# A minibinder along a coiled-coil helix

A lone tyrosine supplies the only aromatic ring in our binding site, a long helical surface where greasy side chains mingle with serines and charges. The target is a t-SNARE coiled-coil homology domain-containing protein from Marinobacter.

Here is its sequence: MEQHADTPIPCGTSHQSLNPEGDLTQRVLVELDDDLGALATEVEQELNAVLEATTRISDMNTSVASATEEQTQVVDDMNRSITDINDLAFASAARSEEINATSHALDGYARELEKQTAKFRV

And here is our starting 91-residue minibinder: MTARERARARYEAADRILEELEIEINAALDAAKRSGASDEIIDLLRRLKAANRKIRKLTFGQYIDTLEIIDHLDRIERLLSHHGGHHRRRR

Predicted starting complex, target first:
Amino acid sequence: MEQHADTPIPCGTSHQSLNPEGDLTQRVLVELDDDLGALATEVEQELNAVLEATTRISDMNTSVASATEEQTQVVDDMNRSITDINDLAFASAARSEEINATSHALDGYARELEKQTAKFRV
Amino acid sequence: MTARERARARYEAADRILEELEIEINAALDAAKRSGASDEIIDLLRRLKAANRKIRKLTFGQYIDTLEIIDHLDRIERLLSHHGGHHRRRR
């Protein structure tokens, strides 16, 4: 949008260059306007380059954040599996204790049976 | 030899011994009944049989628990391999 009501003011010199010195002034203004246009173009190009670099950085930051959240989810899944392993290890230890107790009972029954049957071997 | 194969081999070796013992206890129990052995001898043989069968059930339960642990370890390994996918980045 033009700079507010300050579009090249029509009452400006642009429509009043009617004398020979006015012609030279107009040429200088046209050349200056071309130079300012070239500068504005270079600034816009640099600004666009900065915007493109900023966009790439923003995209990279988004990708890093997504990878970090995925790692957190993997760690959570592993923690759940490790908890289940601990529960299974406790259950296995309890079964081992029962096997030991039952094996002692089995040994006791076998020894008592030996005593009972030894009475008949003689 | 894989972890599952080792767990299976341990279970099968233990259960083979317990199965042979159960066969011997059953044969002794049958012989005691035929020969009119005392109630005390028959009761001891029944207790032996029950204890042997309990150990077989507990041994099988331990084997199943071991397989479940291995499944969880395999899952953890896959999570680490998939997440740490790092081919071609480098060199």

The binder's second helix runs along the site. Its Leu44 and Leu48 meet that tyrosine, Tyr109; its Gln62 hydrogen-bonds to target Ser92 and Ser96; and its Ile76, Leu79 and Leu80 gather around target Met78.

Every structure here is predicted, and every effect comes from a computed assessment of the interface, with nothing measured. Each variant is built on the running best and compared with it.

## 1. L44S+L48F+Q62L

With L44S+L48F+Q62L, predicted affinity falls sharply. No reliable binding arrangement emerges, so we reason from the old contacts. Serine would give up Leu44's packing against target Tyr109, Glu112 and Leu113, phenylalanine may crowd Tyr109, and leucine cannot reproduce Gln62's hydrogen bonds.

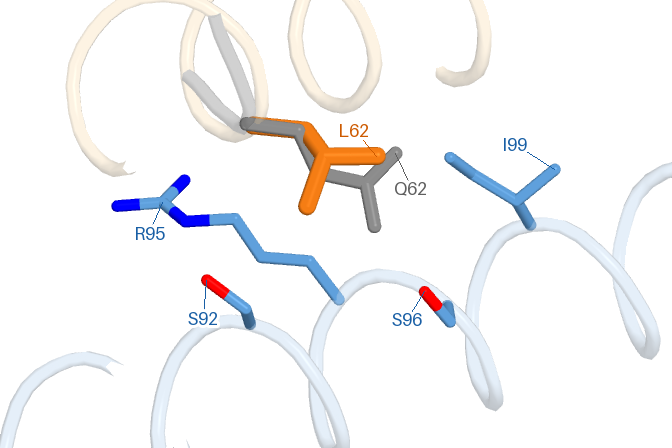
Q62L, old side chain gray and new orange, with target Ser92, Arg95 and Ser96 in blue. Each close-up shows one of several predicted models, with close polar atoms joined by dashes; the text counts only contacts that most of the models share.

## 2. I41Y+K54M+Q62H

The predicted effect of I41Y+K54M+Q62H is strongly negative. The binder cannot be placed with confidence. Tyrosine may be too bulky where Ile41 meets target Leu113 and Gln116, and histidine's rigid ring may miss the serines that Gln62 reaches. Methionine also removes a charge beside target Thr102.

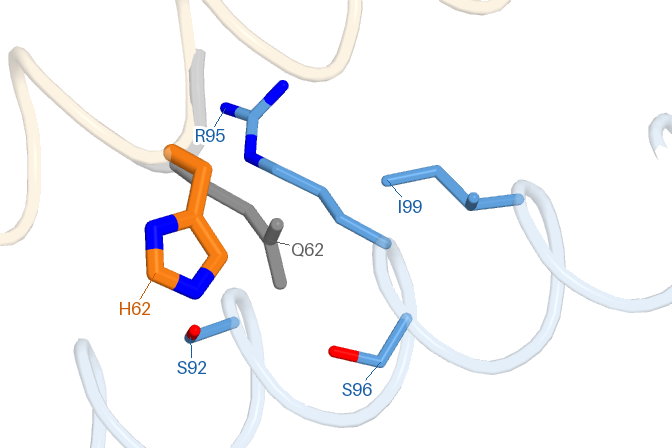
Q62H, laid onto the earlier pose, near target Ser92, Arg95 and Ser96.

## 3. L21I+E40K+T59E

L21I+E40K+T59E is predicted to be very harmful. Binder Glu40 hydrogen-bonds to target Gln116 but sits near the like-charged Glu112, so lysine looks reasonable, yet no dependable pose results. Losing that bond could matter, as could bringing a charge near target Ile99, which binder Thr59 only grazes.

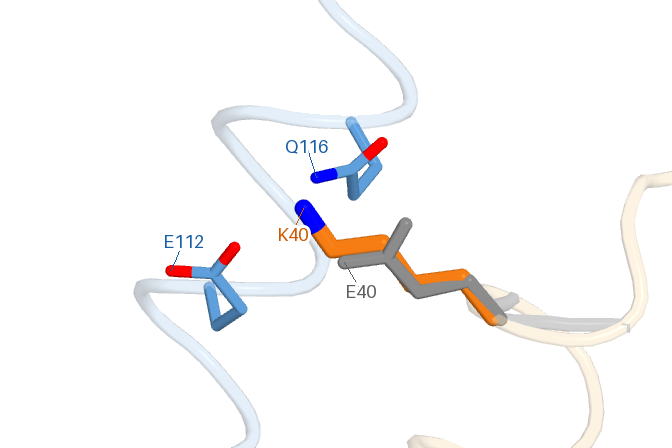
E40K, overlaid on the earlier pose, with target Glu112 and Gln116.

## 4. L44K+E68F+I76R

For L44K+E68F+I76R, predicted affinity drops steeply. The pose becomes uncertain. Charges replace binder Leu44, against target Tyr109 and Leu113, and binder Ile76, against Met78 and Ser81. Burying them is plausibly costly, though we cannot separate that from the new ring beside target Leu88.

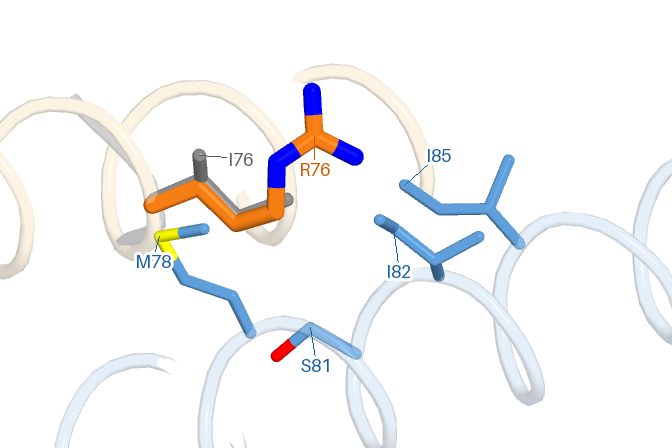
I76R in the earlier pose, with target Met78, Ser81 and Ile85.

## 5. I55W+L58V+E68P

I55W+L58V+E68P has a large negative predicted effect. With no trustworthy pose, all three mutations are suspects. Tryptophan may not fit against target Thr102 and Ser103, valine shortens the reach toward Arg95, Glu98 and Ile99, and proline tends to break helices.

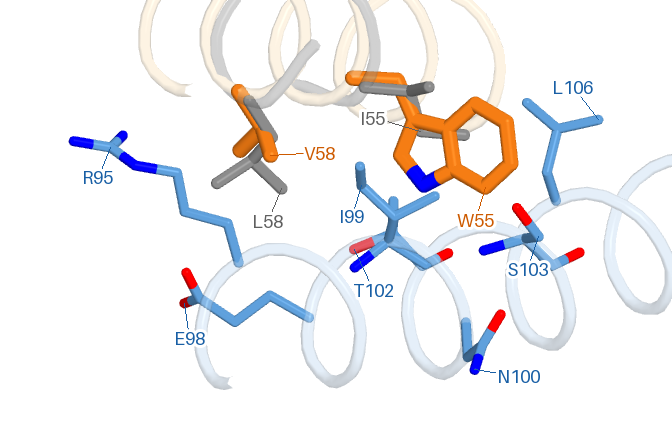
I55W and L58V in the earlier pose, facing target Arg95, Ile99, Thr102 and Ser103.

## 6. K54R+I55L+D65G

Predicted affinity falls a long way with K54R+I55L+D65G. The binder finds no convincing placement. The first two mutations are conservative changes beside target Thr102. Glycine, however, deletes Asp65's salt bridge to target Arg95 and its packing on Leu88, and may loosen the helix.

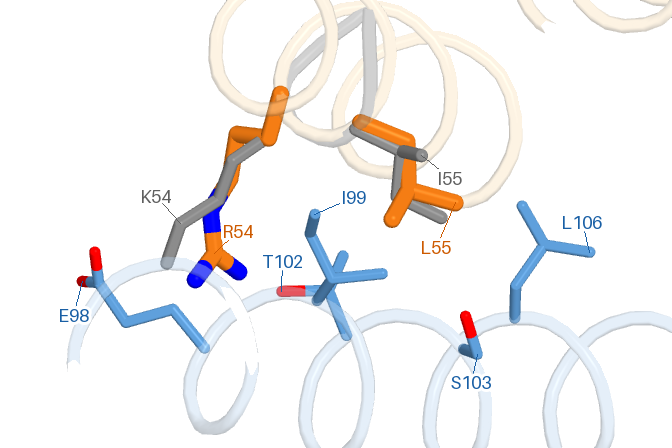
I55L and K54R in the earlier pose, near target Glu98, Thr102 and Ser103.

## 7. A14K+R47K+Q62N

With A14K+R47K+Q62N, predicted affinity rises, and this becomes the running best. Binder Asn62 keeps hydrogen bonds to target Ser92 and Ser96 and adds one to Arg95. Binder Lys47 lies against Tyr109 as the arginine did, while position 14 stays off the interface. The shorter amide may suit this polar patch, but it is not tested alone.

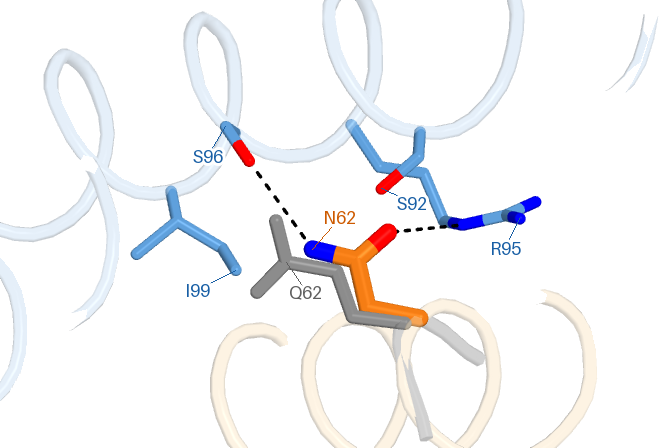
Q62N, with the old binder laid onto the new pose, beside target Ser92, Arg95 and Ser96.

## 8. E40R+E77D+R89H

E40R+E77D+R89H is predicted to do severe harm. The pose is unresolved. Of these binder residues, only Glu40 has a steady partner beforehand, target Gln116. That contact may matter, or aspartate may weaken the binder's helix.

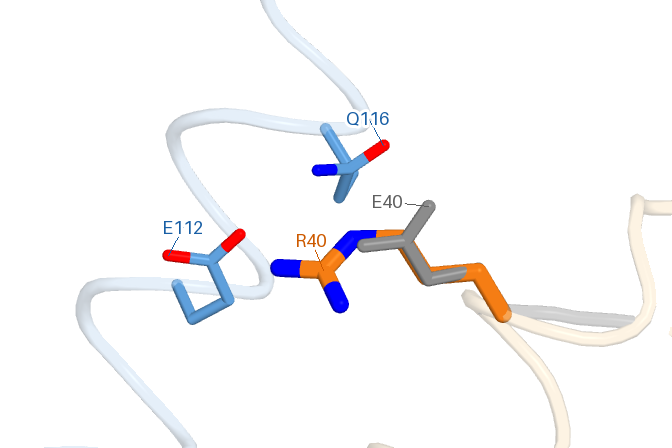
E40R in the earlier pose, with target Glu112 and Gln116.

## 9. L21F+K54R+I55L

L21F+K54R+I55L is predicted to be harmless, without a gain, so it is not kept. Binder Phe21 reaches target Leu106, Arg54 preserves the lysine's salt bridge to target Glu98, and Leu55 trades target Ser103 for Ile99. Some packing elsewhere disappears. Tolerance of K54R+I55L here points toward D65G as the trouble in variant 6, although the backgrounds differ.

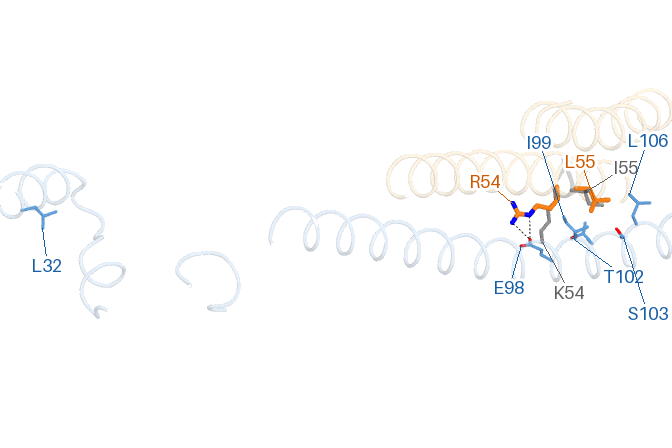
I55L and K54R with target Glu98, Ile99, Thr102 and Ser103.

## 10. L18F+K47Y+I69L

The predicted effect of L18F+K47Y+I69L is heavily negative. No clear pose survives. Tyrosine may crowd target Tyr109, leucine reshapes the side chain lying against Ile85 and Leu88, and binder Phe18, at a position without steady target contact, could disturb the fold.

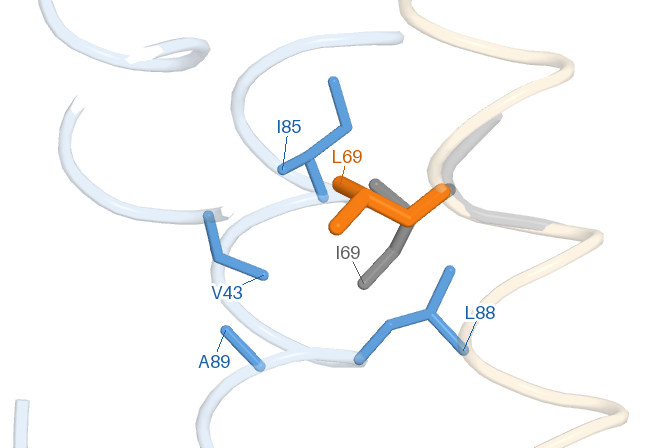
I69L in the earlier pose, near target Ile85, Leu88 and Ala89.

## 11. L21I+L58N+H72Q

Under L21I+L58N+H72Q, predicted affinity plunges. Binder Asn58 hydrogen-bonds to target Glu98 and still touches Ile99, but loses leucine's packing on Arg95 and Glu98. Binder Gln72 retains the bond to target Ser81 but leaves Asp84, and binder Arg75 loses its salt bridge to Asp77. A new hydrogen bond apparently cannot repay these losses.

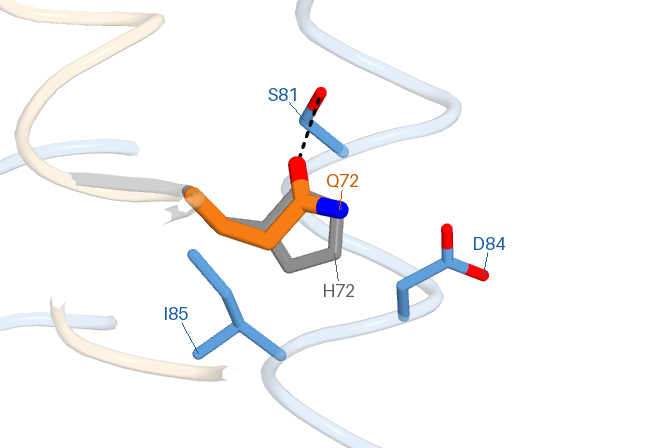
H72Q, with the old binder on the new pose, beside target Ser81, Asp84 and Ile85.

## 12. I17V+I55T+D65F

I17V+I55T+D65F is predicted to be highly harmful. The binder's placement is unreliable. Phenylalanine cannot replace Asp65's salt bridge to target Arg95, and threonine offers Thr102 and Ser103 less packing surface than Ile55. Either could contribute.

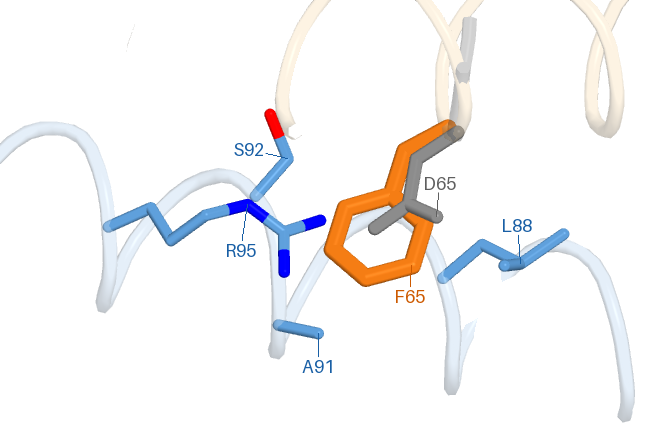
D65F in the earlier pose, with target Leu88, Ser92 and Arg95.

## 13. K14N+E20M+L21F

K14N+E20M+L21F leaves predicted affinity about level, and the running best stands. All three sit on the binder's first helix, and none of the new side chains steadily touches the target. That also suggests Lys14 contributes little to the gain in variant 7.

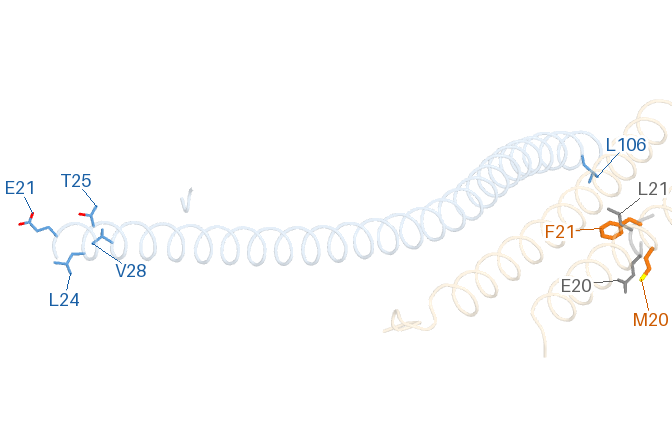
Binder mutations L21F and E20M, with target Leu24, Val28 and Leu106.

## 14. R6Y+L44K+D65Q

With R6Y+L44K+D65Q, the predicted effect is large and negative. The binder shifts to a different pose: its Lys44 lies against target Asp77 and Met78, and its Gln65 against target Arg56, Ile57 and Met60. Removing both a hydrophobic anchor and a salt bridge may let it slip from its original position.

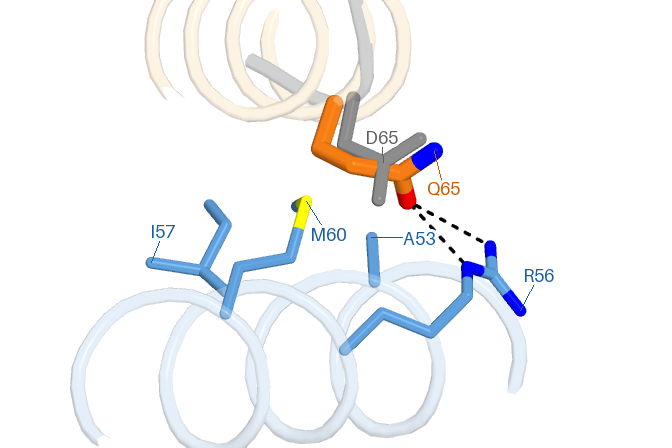
D65Q, with the old binder on the new pose, near target Arg56, Ile57 and Met60.

## 15. E24V+E40R+N52V

Predicted affinity falls with E24V+E40R+N52V. Binder Arg40 turns repulsion from target Glu112 into a salt bridge, and Val52 now rests on target Leu106, so the contacts explain this poorly. The lost hydrogen bond to target Gln116 may count, as may valine's low helix propensity.

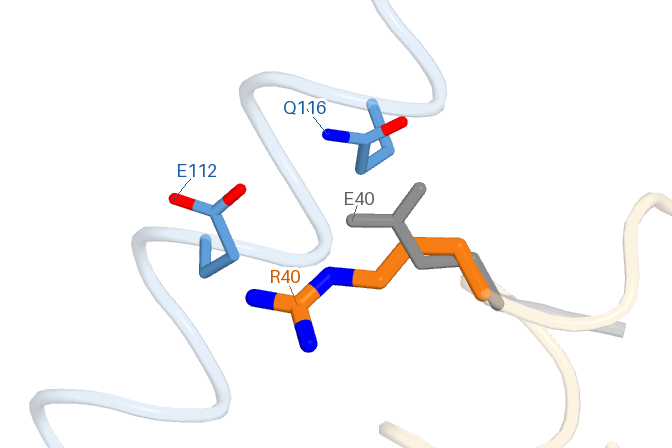
E40R beside target Glu112 and Gln116.

## 16. L48M+E68A+R75H

L48M+E68A+R75H is predicted to be helpful, and all three mutations join the running best. Binder Met48 keeps leucine's partners, target Leu106, Tyr109 and Ala110, perhaps fitting them more flexibly. Ala68 still meets target Leu88, now without a charge. His75 exchanges a salt bridge with target Asp77 for a hydrogen bond and packing. We cannot credit any one change.

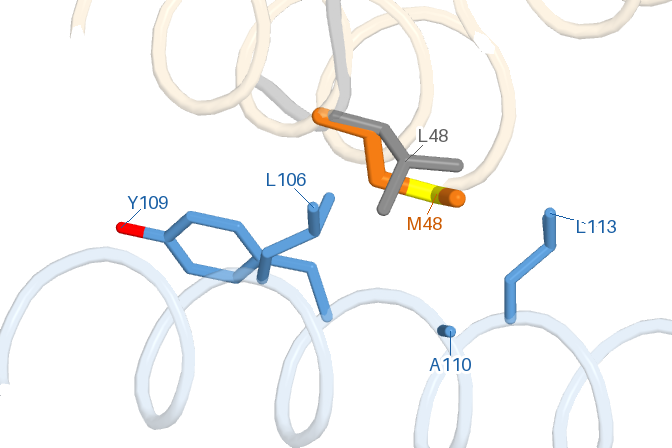
L48M among target Leu106, Tyr109, Ala110 and Leu113.

## 17. E20A+R34E+N62I

The predicted effect of E20A+R34E+N62I is roughly neutral, so we keep the running best. Binder Ile62 packs against target Ser92, Arg95 and Ser96 without asparagine's hydrogen bonds. Perhaps in compensation, binder Asp65 gains a bond to Ser92 and Ile55 reaches target Ile99. The other two mutations lie off the interface.

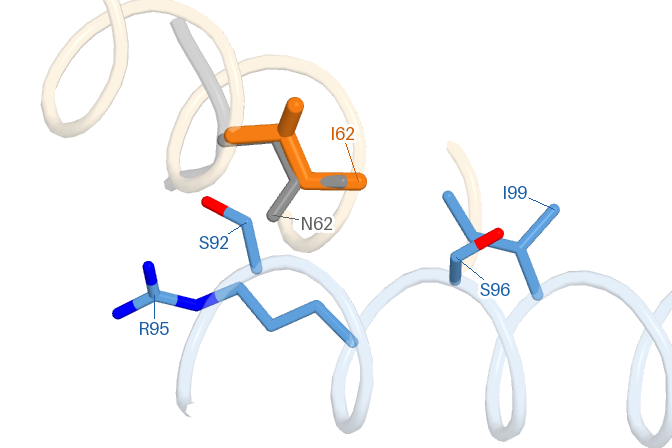
N62I with target Ser92, Arg95 and Ser96.

## 18. M48Q+L58Y+A68N

M48Q+L58Y+A68N sends predicted affinity far down. Binder residue 48 leaves the Tyr109 patch for target Val74, residue 58 moves to target Met60, Ser63 and Val64, and residue 68 loses Leu88. Polar amides at hydrophobic contacts, together with a bulky ring, probably spoil the original fit.

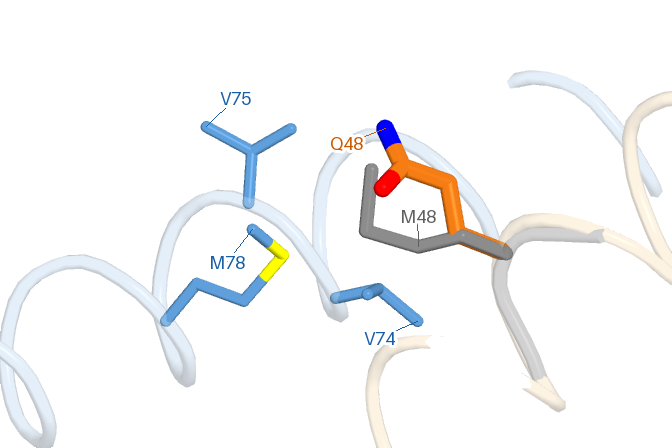
M48Q, with the old binder on the new pose, near target Val74, Val75 and Met78.

## 19. L44G+I55V+L58F

For L44G+I55V+L58F, the predicted harm is large. No credible pose emerges. Glycine strips away Leu44's packing around target Tyr109, valine offers Thr102 less surface, and phenylalanine may be too broad beside Arg95 and Ile99.

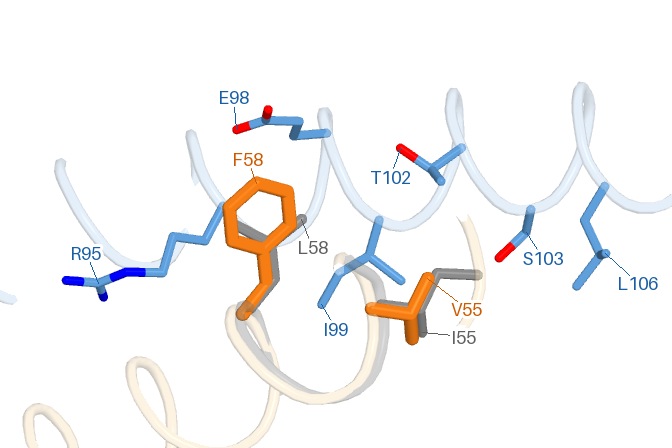
L58F and I55V in the earlier pose, with target Arg95, Ile99 and Thr102.

## What this target wants

The overall best is variant 16, carrying A14K+R47K+L48M+Q62N+E68A+R75H. Its modelled interface is confident, and its predicted affinity is far above the starting design's.

Its sequence is: MTARERARARYEAKDRILEELEIEINAALDAAKRSGASDEIIDLLRKMKAANRKIRKLTFGNYIDTLAIIDHLDHIERLLSHHGGHHRRRR

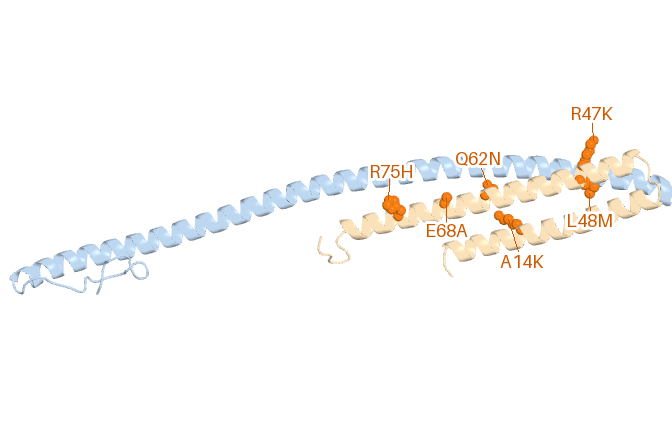
The final complex, target pale blue and binder pale orange, with mutated side chains as orange spheres.

The predictions favor an unbroken helix with medium-sized hydrophobic side chains along one face. Binder Ile41, Leu44, Leu45 and Met48 cover the target's Tyr109 and Leu113 patch. Isoleucine or leucine at 55, with Leu58, covers the target around Ile99 and Thr102. Binder Ala68, Ile69 and Leu73 meet the Ile85 and Leu88 patch, and binder Ile76, Leu79 and Leu80 surround Met78.

Among polar contacts, they favor binder Asp65 opposite Arg95, a positive residue at 54 opposite Glu98, and histidines at 72 and 75 bonding to target Ser81 and Asp77. Binder position 62 accommodates either asparagine's hydrogen bonds or isoleucine's packing.

Because mutations come in groups, the warnings are inferences. The predictions disfavor polar residues or glycine at binder position 44, replacing Leu58 or Asp65, and helix breakers along the interface. They also favor keeping binder Glu40 over a positive residue, however inviting the target's Glu112 looks.